The binder covers a largely hydrophobic surface of a DUF3806 domain-containing protein from Acidobacteriaceae, formed by helices, strands and their neighboring loops. All structures and binding effects here are model predictions, not experimental findings.

Target: MSAKDRLQQQQFGSLDEMMGAFAQEAVRQAAESHGMMLDFSPESVARLDTVLAAEKPGTGSDLEWATRLWGGYFGEVFRHNHPGNWVMAVYPGSDLSMPVIEVSGSQLYPLLKVQRRLTMGPAEDLASFYAKVSAALQARAKAN

Starting nanobody: EVQLVESGGGLVQAGGSLRLSCVASGIIVRNSAIAWYRQPPGNERDWVATILGEEIWYADSVKGRFTVSRDNAKNTLYLQMNSLEPEDTATYYCWDFLNDIWGQGTLVTVSS

Here is the predicted structure of the unmutated complex.
């Protein structure tokens, strides 16, 4: 049974549940295809970078699938380490909606960041991005 | 086979109301993230709203005027459009996020 088949057969009551399911499929694929353990820790973001370096999804539907899979995982790392929820929203200056993370009135775009990493390479480093954003989120939470 | 079929479009005066339907087959709308998009003449598609489970999200341009609802027994999604403006003129599509399937669209024309 393919990952798409498993997701299509599930019943989701919320976007958090659906994106969590994409993230669990990412964990399965990282273990099976890359020998990498993804455990939603901040440290796993560097392992995710390694997985993405090996992914060659091309364009079109394969890129969109990889974006949802690995972007779902990356977003769940934020949700495991900060209080937040997935919402549907548009990226500023775009007409297209996507799942985004909402934390304390701010929006994070893990799918977009993962897609940039997949298409533009290691200059779009996820680990550095996570560390900077995580620190900013922690500082904001203390001020409130 | 996954299929989405929109209906209910037509000509309406500014300030009027219209309800669109999206009938689904091959998926269960209760289990799916289904979105409404619209494409104004000569322009790109714009996101309108998305429903998943009990959660609904709206674009700022339609918030307060448009309402999404679902009839699970009929496997149908609705878009209730109130206080229509000429800028709402577009072909309206429904879209299934998981399967990446679009309907054929239904045209809404809002005259001044």
């Amino acid at each position: 049974m393919s990952a798409k088949d498993r997701l299509q057969q599930q019943q989701f009551g919320s976007l958090d549940e659906m994106m969590g399911a994409f993230a669990q499929e990412a964990v399965r694929q990282a273990a099976e295809s890359h020998g990498m353990m993804l455990d939603f820790s901040p440290e796993s973001v560097a392992r995710l970078d390694t997985v993405l370096a090996a992914e060659k999804p091309g364009t079109g539907s394969d890129l969109e699938w990889a974006t949802r899979l690995w972007g779902g995982y990356f977003g769940e790392v934020f949700r495991h380490n900060h209080p937040g929820n997935w919402v549907m929203a548009v990226y500023p200056g775009s007409d297209l909606s996507m799942p985004v993370i909402e934390v304390s009135g701010s929006q994070l775009y893990p799918l977009l960041k993962v897609q940039r990493r997949l298409t533009m390479g290691p200059a779009e480093d996820l680990a550095s991005f996570y560390a900077k954003v995580s620190a900013a989120l922690q500082a904001r939470a203390k001020a409130n | 086979e996954v299929q989405l079929v929109e209906s209910g479009g037509g000509l309406v005066q500014a300030g009027g109301s219209l309800r669109l339907s999206c009938v689904a087959s091959g998926i269960i709308v209760r289990n799916s993230a289904i979105a409404w998009y619209r494409q104004p003449p000569g322009n790109e598609r714009d996101w309108v709203a998305t429903i998943l489970g009990e959660e609904i999200w709206y674009a700022d341009s339609v918030k307060g005027r448009f309402t999404v609802s679902r009839d699970n027994a009929k496997n149908t999604l609705y878009l209730q459009m109130n206080s229509l403006e000429p800028e709402d003129t577009a072909t309206y599509y429904c879209w299934d996020f998981l399967n990446d399937i679009w309907g054929q669209g239904t045209l809404v024309t809002v005259s001044s």

Numbering is sequential along each chain, without an antibody scheme. Each step changes the binder and is compared with the baseline, the best design so far.

## Step 1: two CDR2 positions

Problem: What follows from L to Y at position 52 with W to Y at position 57?

Solution: Predicted affinity falls sharply, and no reliable pose emerges. In the baseline, L52 rests against target F12, S14, L15 and M18, and W57 against L15, V87 and M88. Hydroxyl groups may suit this greasy patch poorly, though neither replacement can be blamed alone.

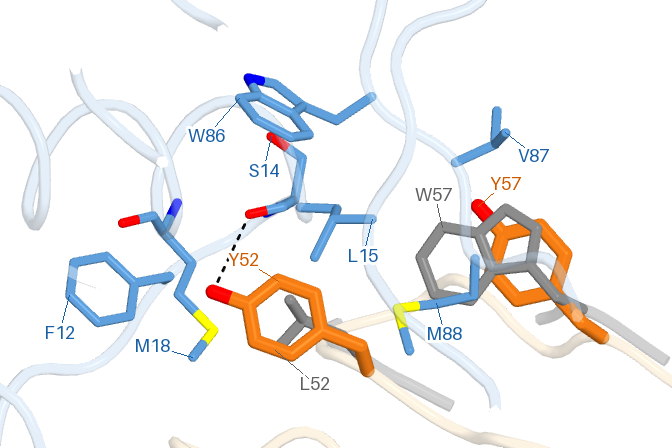
L52Y and W57Y near target F12, L15, M18 and M88, with old side chains gray, new ones orange and target residues blue. Only one of the repeated predictions is pictured each time, with dashes for its possible hydrogen bonds; the discussion ignores those that don't recur across predictions.

## Step 2: threonine in CDR2

Problem: What does G to T at position 53 do?

Solution: It is predicted to impair binding severely, leaving the pose uncertain. Binder G53 only grazes target F12 and G13, so a side chain may not fit, or the loop may need glycine's flexibility.

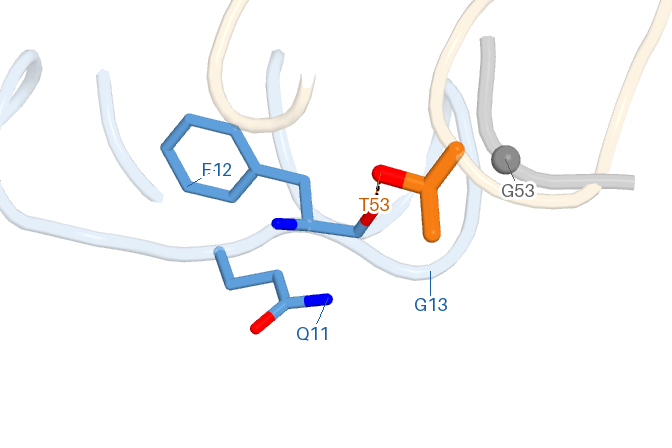
G53T beside target Q11, F12 and G13.

## Step 3: histidine in CDR3

Problem: How does F to H at position 97 fare?

Solution: This is a much poorer predicted binder, with no dependable placement. Binder F97 sits among target M18, F22, R68 and P99, and its backbone hydrogen-bonds to R68. A smaller, polar ring probably fills this hydrophobic site less well.

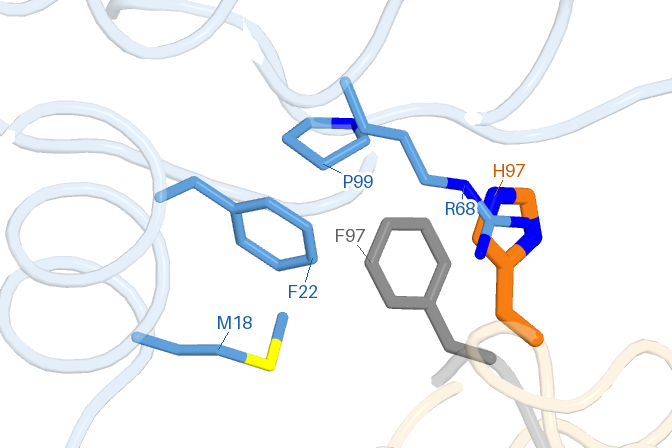
F97H, laid onto the baseline pose, with target M18, F22, R68 and P99.

## Step 4: lysine in CDR2

Problem: What about G to K at position 53?

Solution: Predicted affinity drops steeply, and the complex cannot be modelled with confidence. Long, charged lysine fares like small threonine beside target F12 and G13, suggesting that losing glycine is what matters.

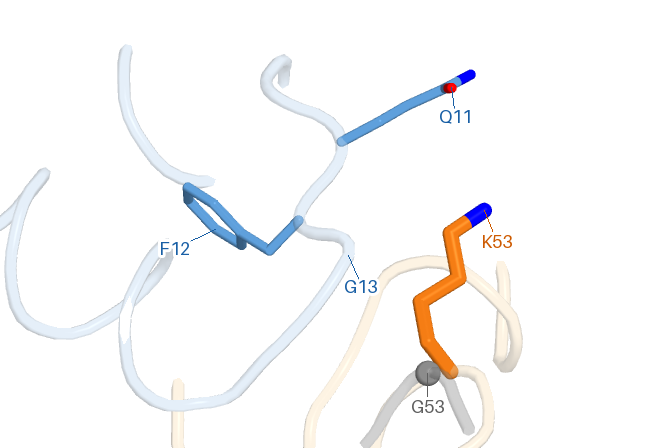
G53K beside target Q11, F12 and G13.

## Step 5: adjacent CDR2 positions

Problem: What comes of L to E at position 52 plus G to L at position 53?

Solution: The pair is predicted to impair binding greatly and yields no trustworthy pose. Glutamate brings charge where leucine meets target F12, L15 and M18, and the glycine is lost again. Either could be responsible.

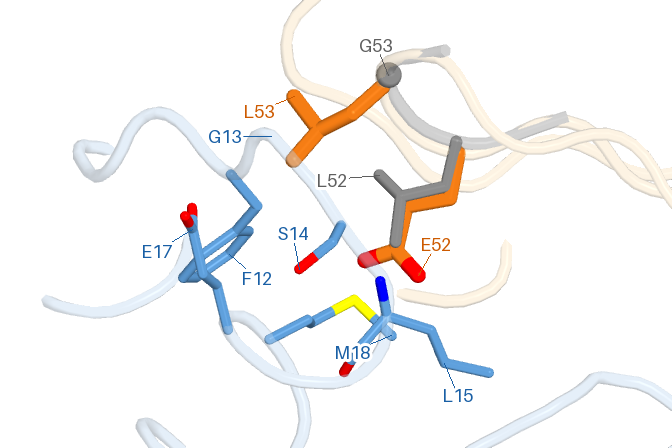
L52E and G53L, laid onto the baseline pose, near target F12, G13, L15 and M18.

## Step 6: charges in CDR1

Problem: How does the binder respond to I to D at position 28 and R to K at position 30?

Solution: Predicted affinity rises, and both replacements enter the baseline. Neither original residue holds a steady target contact, nor does K30. D28 now brushes target Q11, a suitably polar partner, and the backbone of binder L98 gains a hydrogen bond to target Q8. The credit cannot be divided.

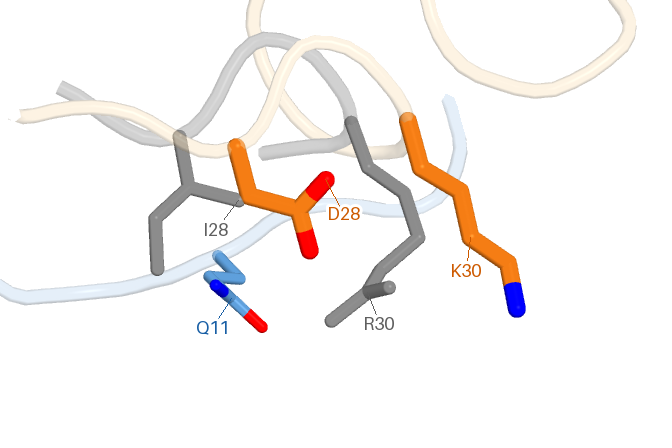
I28D and R30K with target Q11.

## Step 7: tryptophan in CDR3

Problem: What is the effect of F to W at position 97?

Solution: The variant is a far poorer predicted binder. W97 keeps the contacts with target M18, R68 and P99 and adds F22. Despite further gains elsewhere, binder N31 loses its backbone hydrogen bond to target F12, and binder W47 loses target M88. The larger ring may shift the binder.

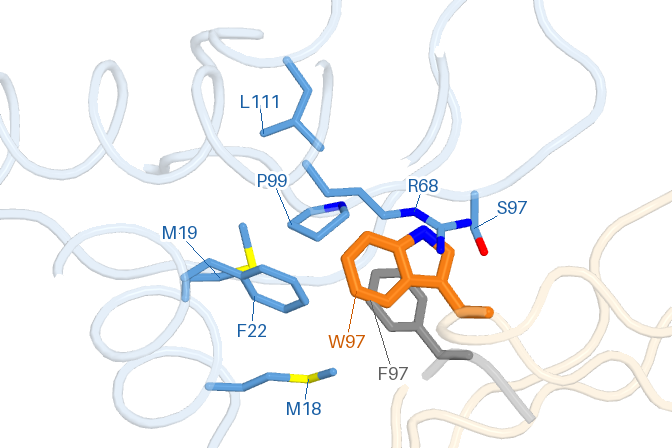
F97W among target M18, F22, R68 and P99.

## Step 8: CDR1 and CDR3 together

Problem: What happens when N to L at position 31 accompanies F to W at position 97?

Solution: Predicted affinity falls heavily, with no convincing pose. Baseline N31 touches target Q11 and bonds to the F12 backbone, a polar setting that may disfavor leucine. Tryptophan is already costly alone, however, so leucine's share is unknown.

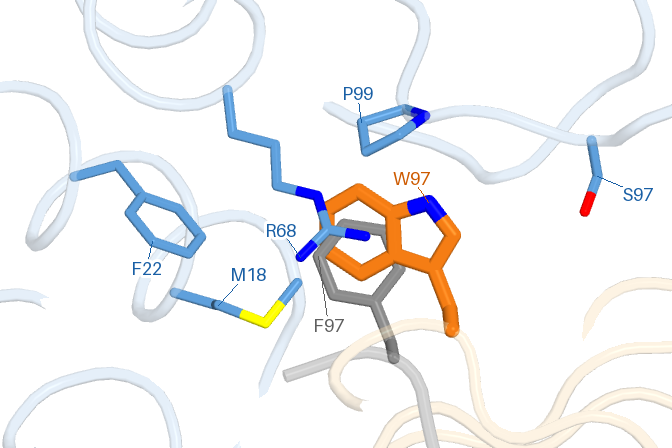
F97W with target M18, F22, R68 and P99.

## Step 9: arginine in CDR1

Problem: Does S to R at position 32 make a difference?

Solution: It is predicted to improve binding and is carried forward. Serine has no lasting target contact, whereas arginine hydrogen-bonds to the backbone of target Q8 and Q10. Its long side chain plausibly reaches carbonyls near the helix end that serine cannot.

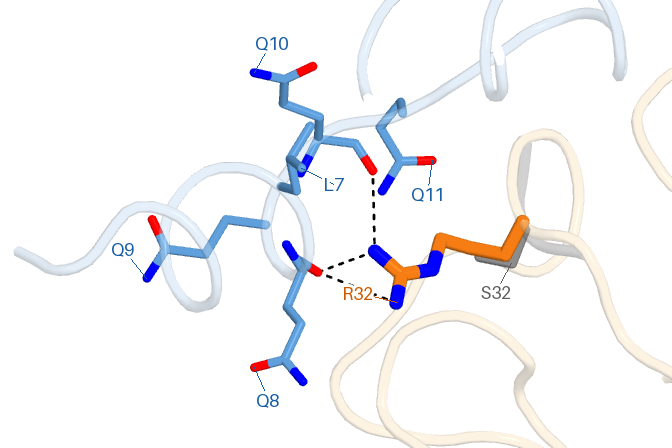
S32R with target Q8, Q9 and Q10.

## Step 10: position 97 with R32 present

Problem: How does F to W at position 97 fare on this baseline?

Solution: Again, predicted affinity falls a long way. Both rings contact target M18, F22, R68 and P99, but with tryptophan, binder L52 loses target F12 and M18, and binder L98 loses M18 while gaining L7. Extra bulk seems to disturb neighboring packing.

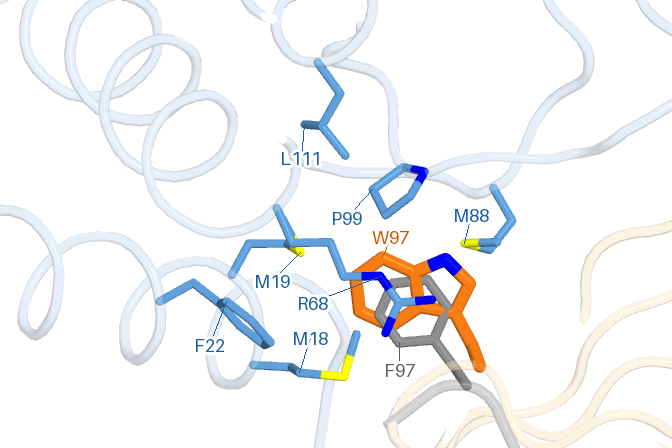
F97W among target M18, F22, R68 and P99.

## Step 11: glycine in CDR1

Problem: What results from N to G at position 31?

Solution: This is a better predicted binder and becomes the baseline. Glycine gives up asparagine's packing against target Q11 and F12 but keeps the backbone hydrogen bond to F12. Contacts alone do not explain the gain; glycine may ease the loop's conformation.

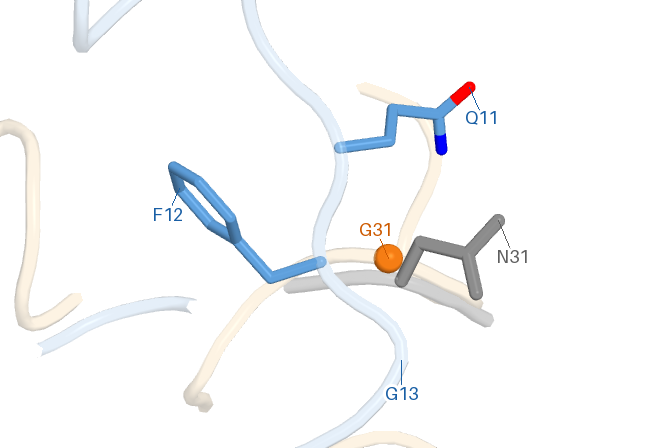
N31G beside target Q11, F12 and G13.

## Step 12: proline in CDR1

Problem: What does R to P at position 32 bring?

Solution: It is predicted to impair binding drastically, and the pose becomes unreliable. Proline cannot donate arginine's hydrogen bonds to the backbone of target Q8 and Q10, and its ring may also distort the loop.

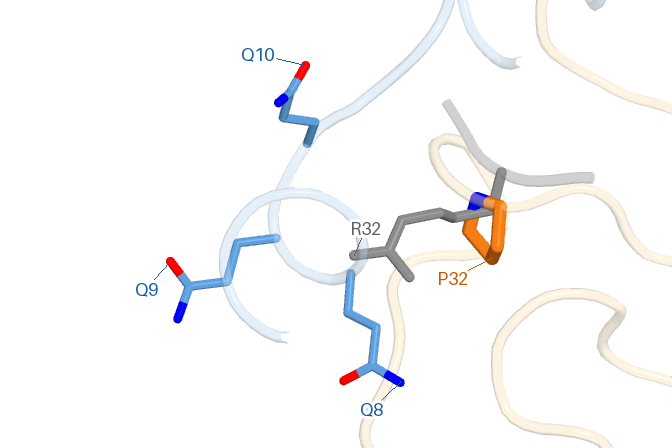
R32P near target Q8, Q9 and Q10.

## Step 13: CDR1 and CDR2 together

Problem: What follows R to T at position 32 with E to L at position 55?

Solution: Predicted affinity plunges, without a credible pose. Threonine is probably too short to reach target Q8 and Q10. Binder E55 lies against target S14 and hydrogen-bonds to the L15 backbone, which leucine's side chain cannot do. Their separate costs are unknown.

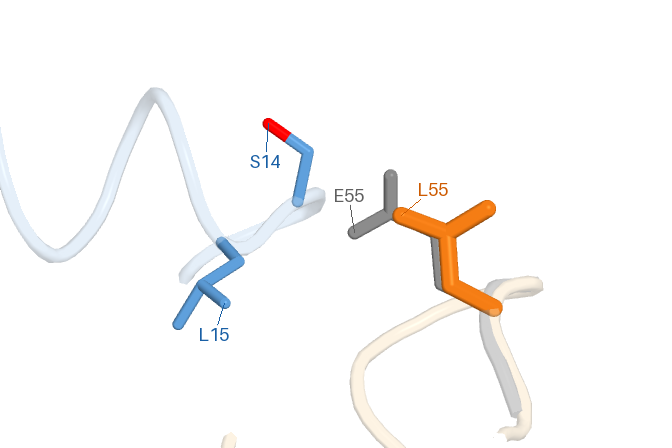
E55L, laid onto the baseline pose, beside target S14 and L15.

## Step 14: phenylalanine in CDR2

Problem: How does W to F at position 57 compare?

Solution: The result is a poorer predicted binder. Phenylalanine still meets target L15, V87 and M88, but its smaller ring presumably covers them less fully.

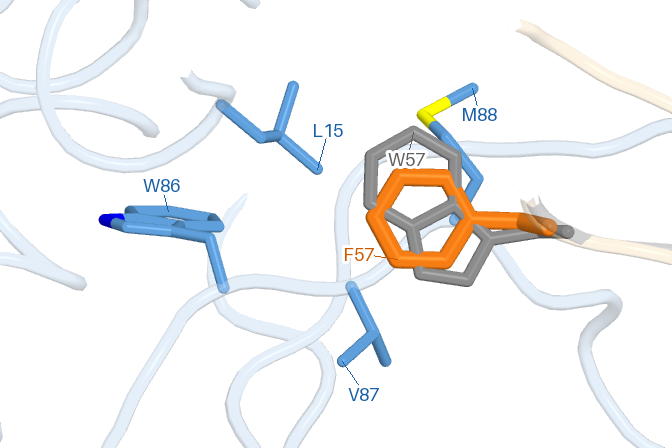
W57F against target L15, V87 and M88.

## Step 15: valine in CDR2

Problem: What is the outcome of T to V at position 50?

Solution: Predicted affinity falls markedly. These similarly shaped residues both lie against target M88, so the contacts offer no explanation. Threonine's hydroxyl may support the binder's local structure.

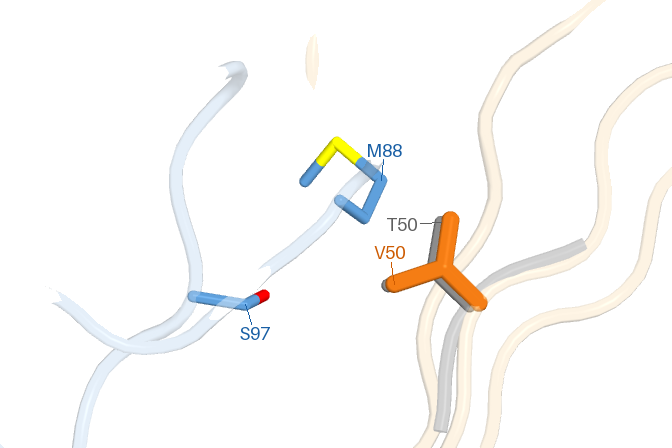
T50V near target M88 and S97.

## Step 16: methionine in CDR2

Problem: What happens with W to M at position 57?

Solution: The replacement is predicted to impair binding strongly, and no firm pose is found. Flexible methionine fares worse than phenylalanine, suggesting that target L15, V87 and M88 prefer a broad, rigid ring.

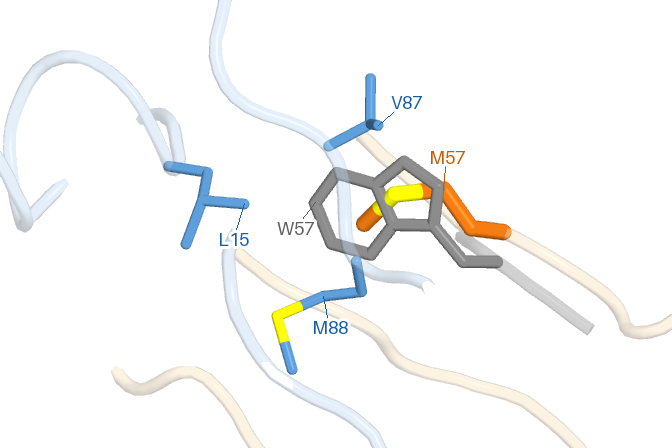
W57M near target L15, V87 and M88.

## What the target wants

The best design comes from step 11 and carries D28, K30, G31 and R32. It is a far better predicted binder than the start, with a confidently modelled interface.

Final nanobody: EVQLVESGGGLVQAGGSLRLSCVASGIDVKGRAIAWYRQPPGNERDWVATILGEEIWYADSVKGRFTVSRDNAKNTLYLQMNSLEPEDTATYYCWDFLNDIWGQGTLVTVSS

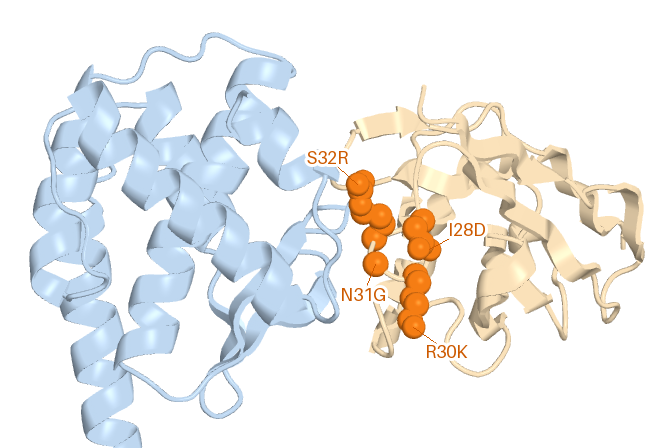
The final complex, with the target pale blue, the binder pale orange and side chains that differ from the start as orange spheres.

The predictions favor a closely fitted hydrophobic center: binder F97 against target M18, F22 and P99, W57 over target L15, V87 and M88, and L52 on target F12, L15 and M18. Binder Y37, W47 and L98 add packing, though they are never varied.

At the polar edge, they favor binder R32 bonding to the target backbone at Q8 and Q10, and G31 pairing with target F12. Binder D28 and E55 hydrogen-bond to target Q11 and the L15 backbone, but neither position is tested alone.

The predictions argue for keeping binder G53 and T50, and against histidine or tryptophan at 97, smaller side chains at 57 and proline at 32.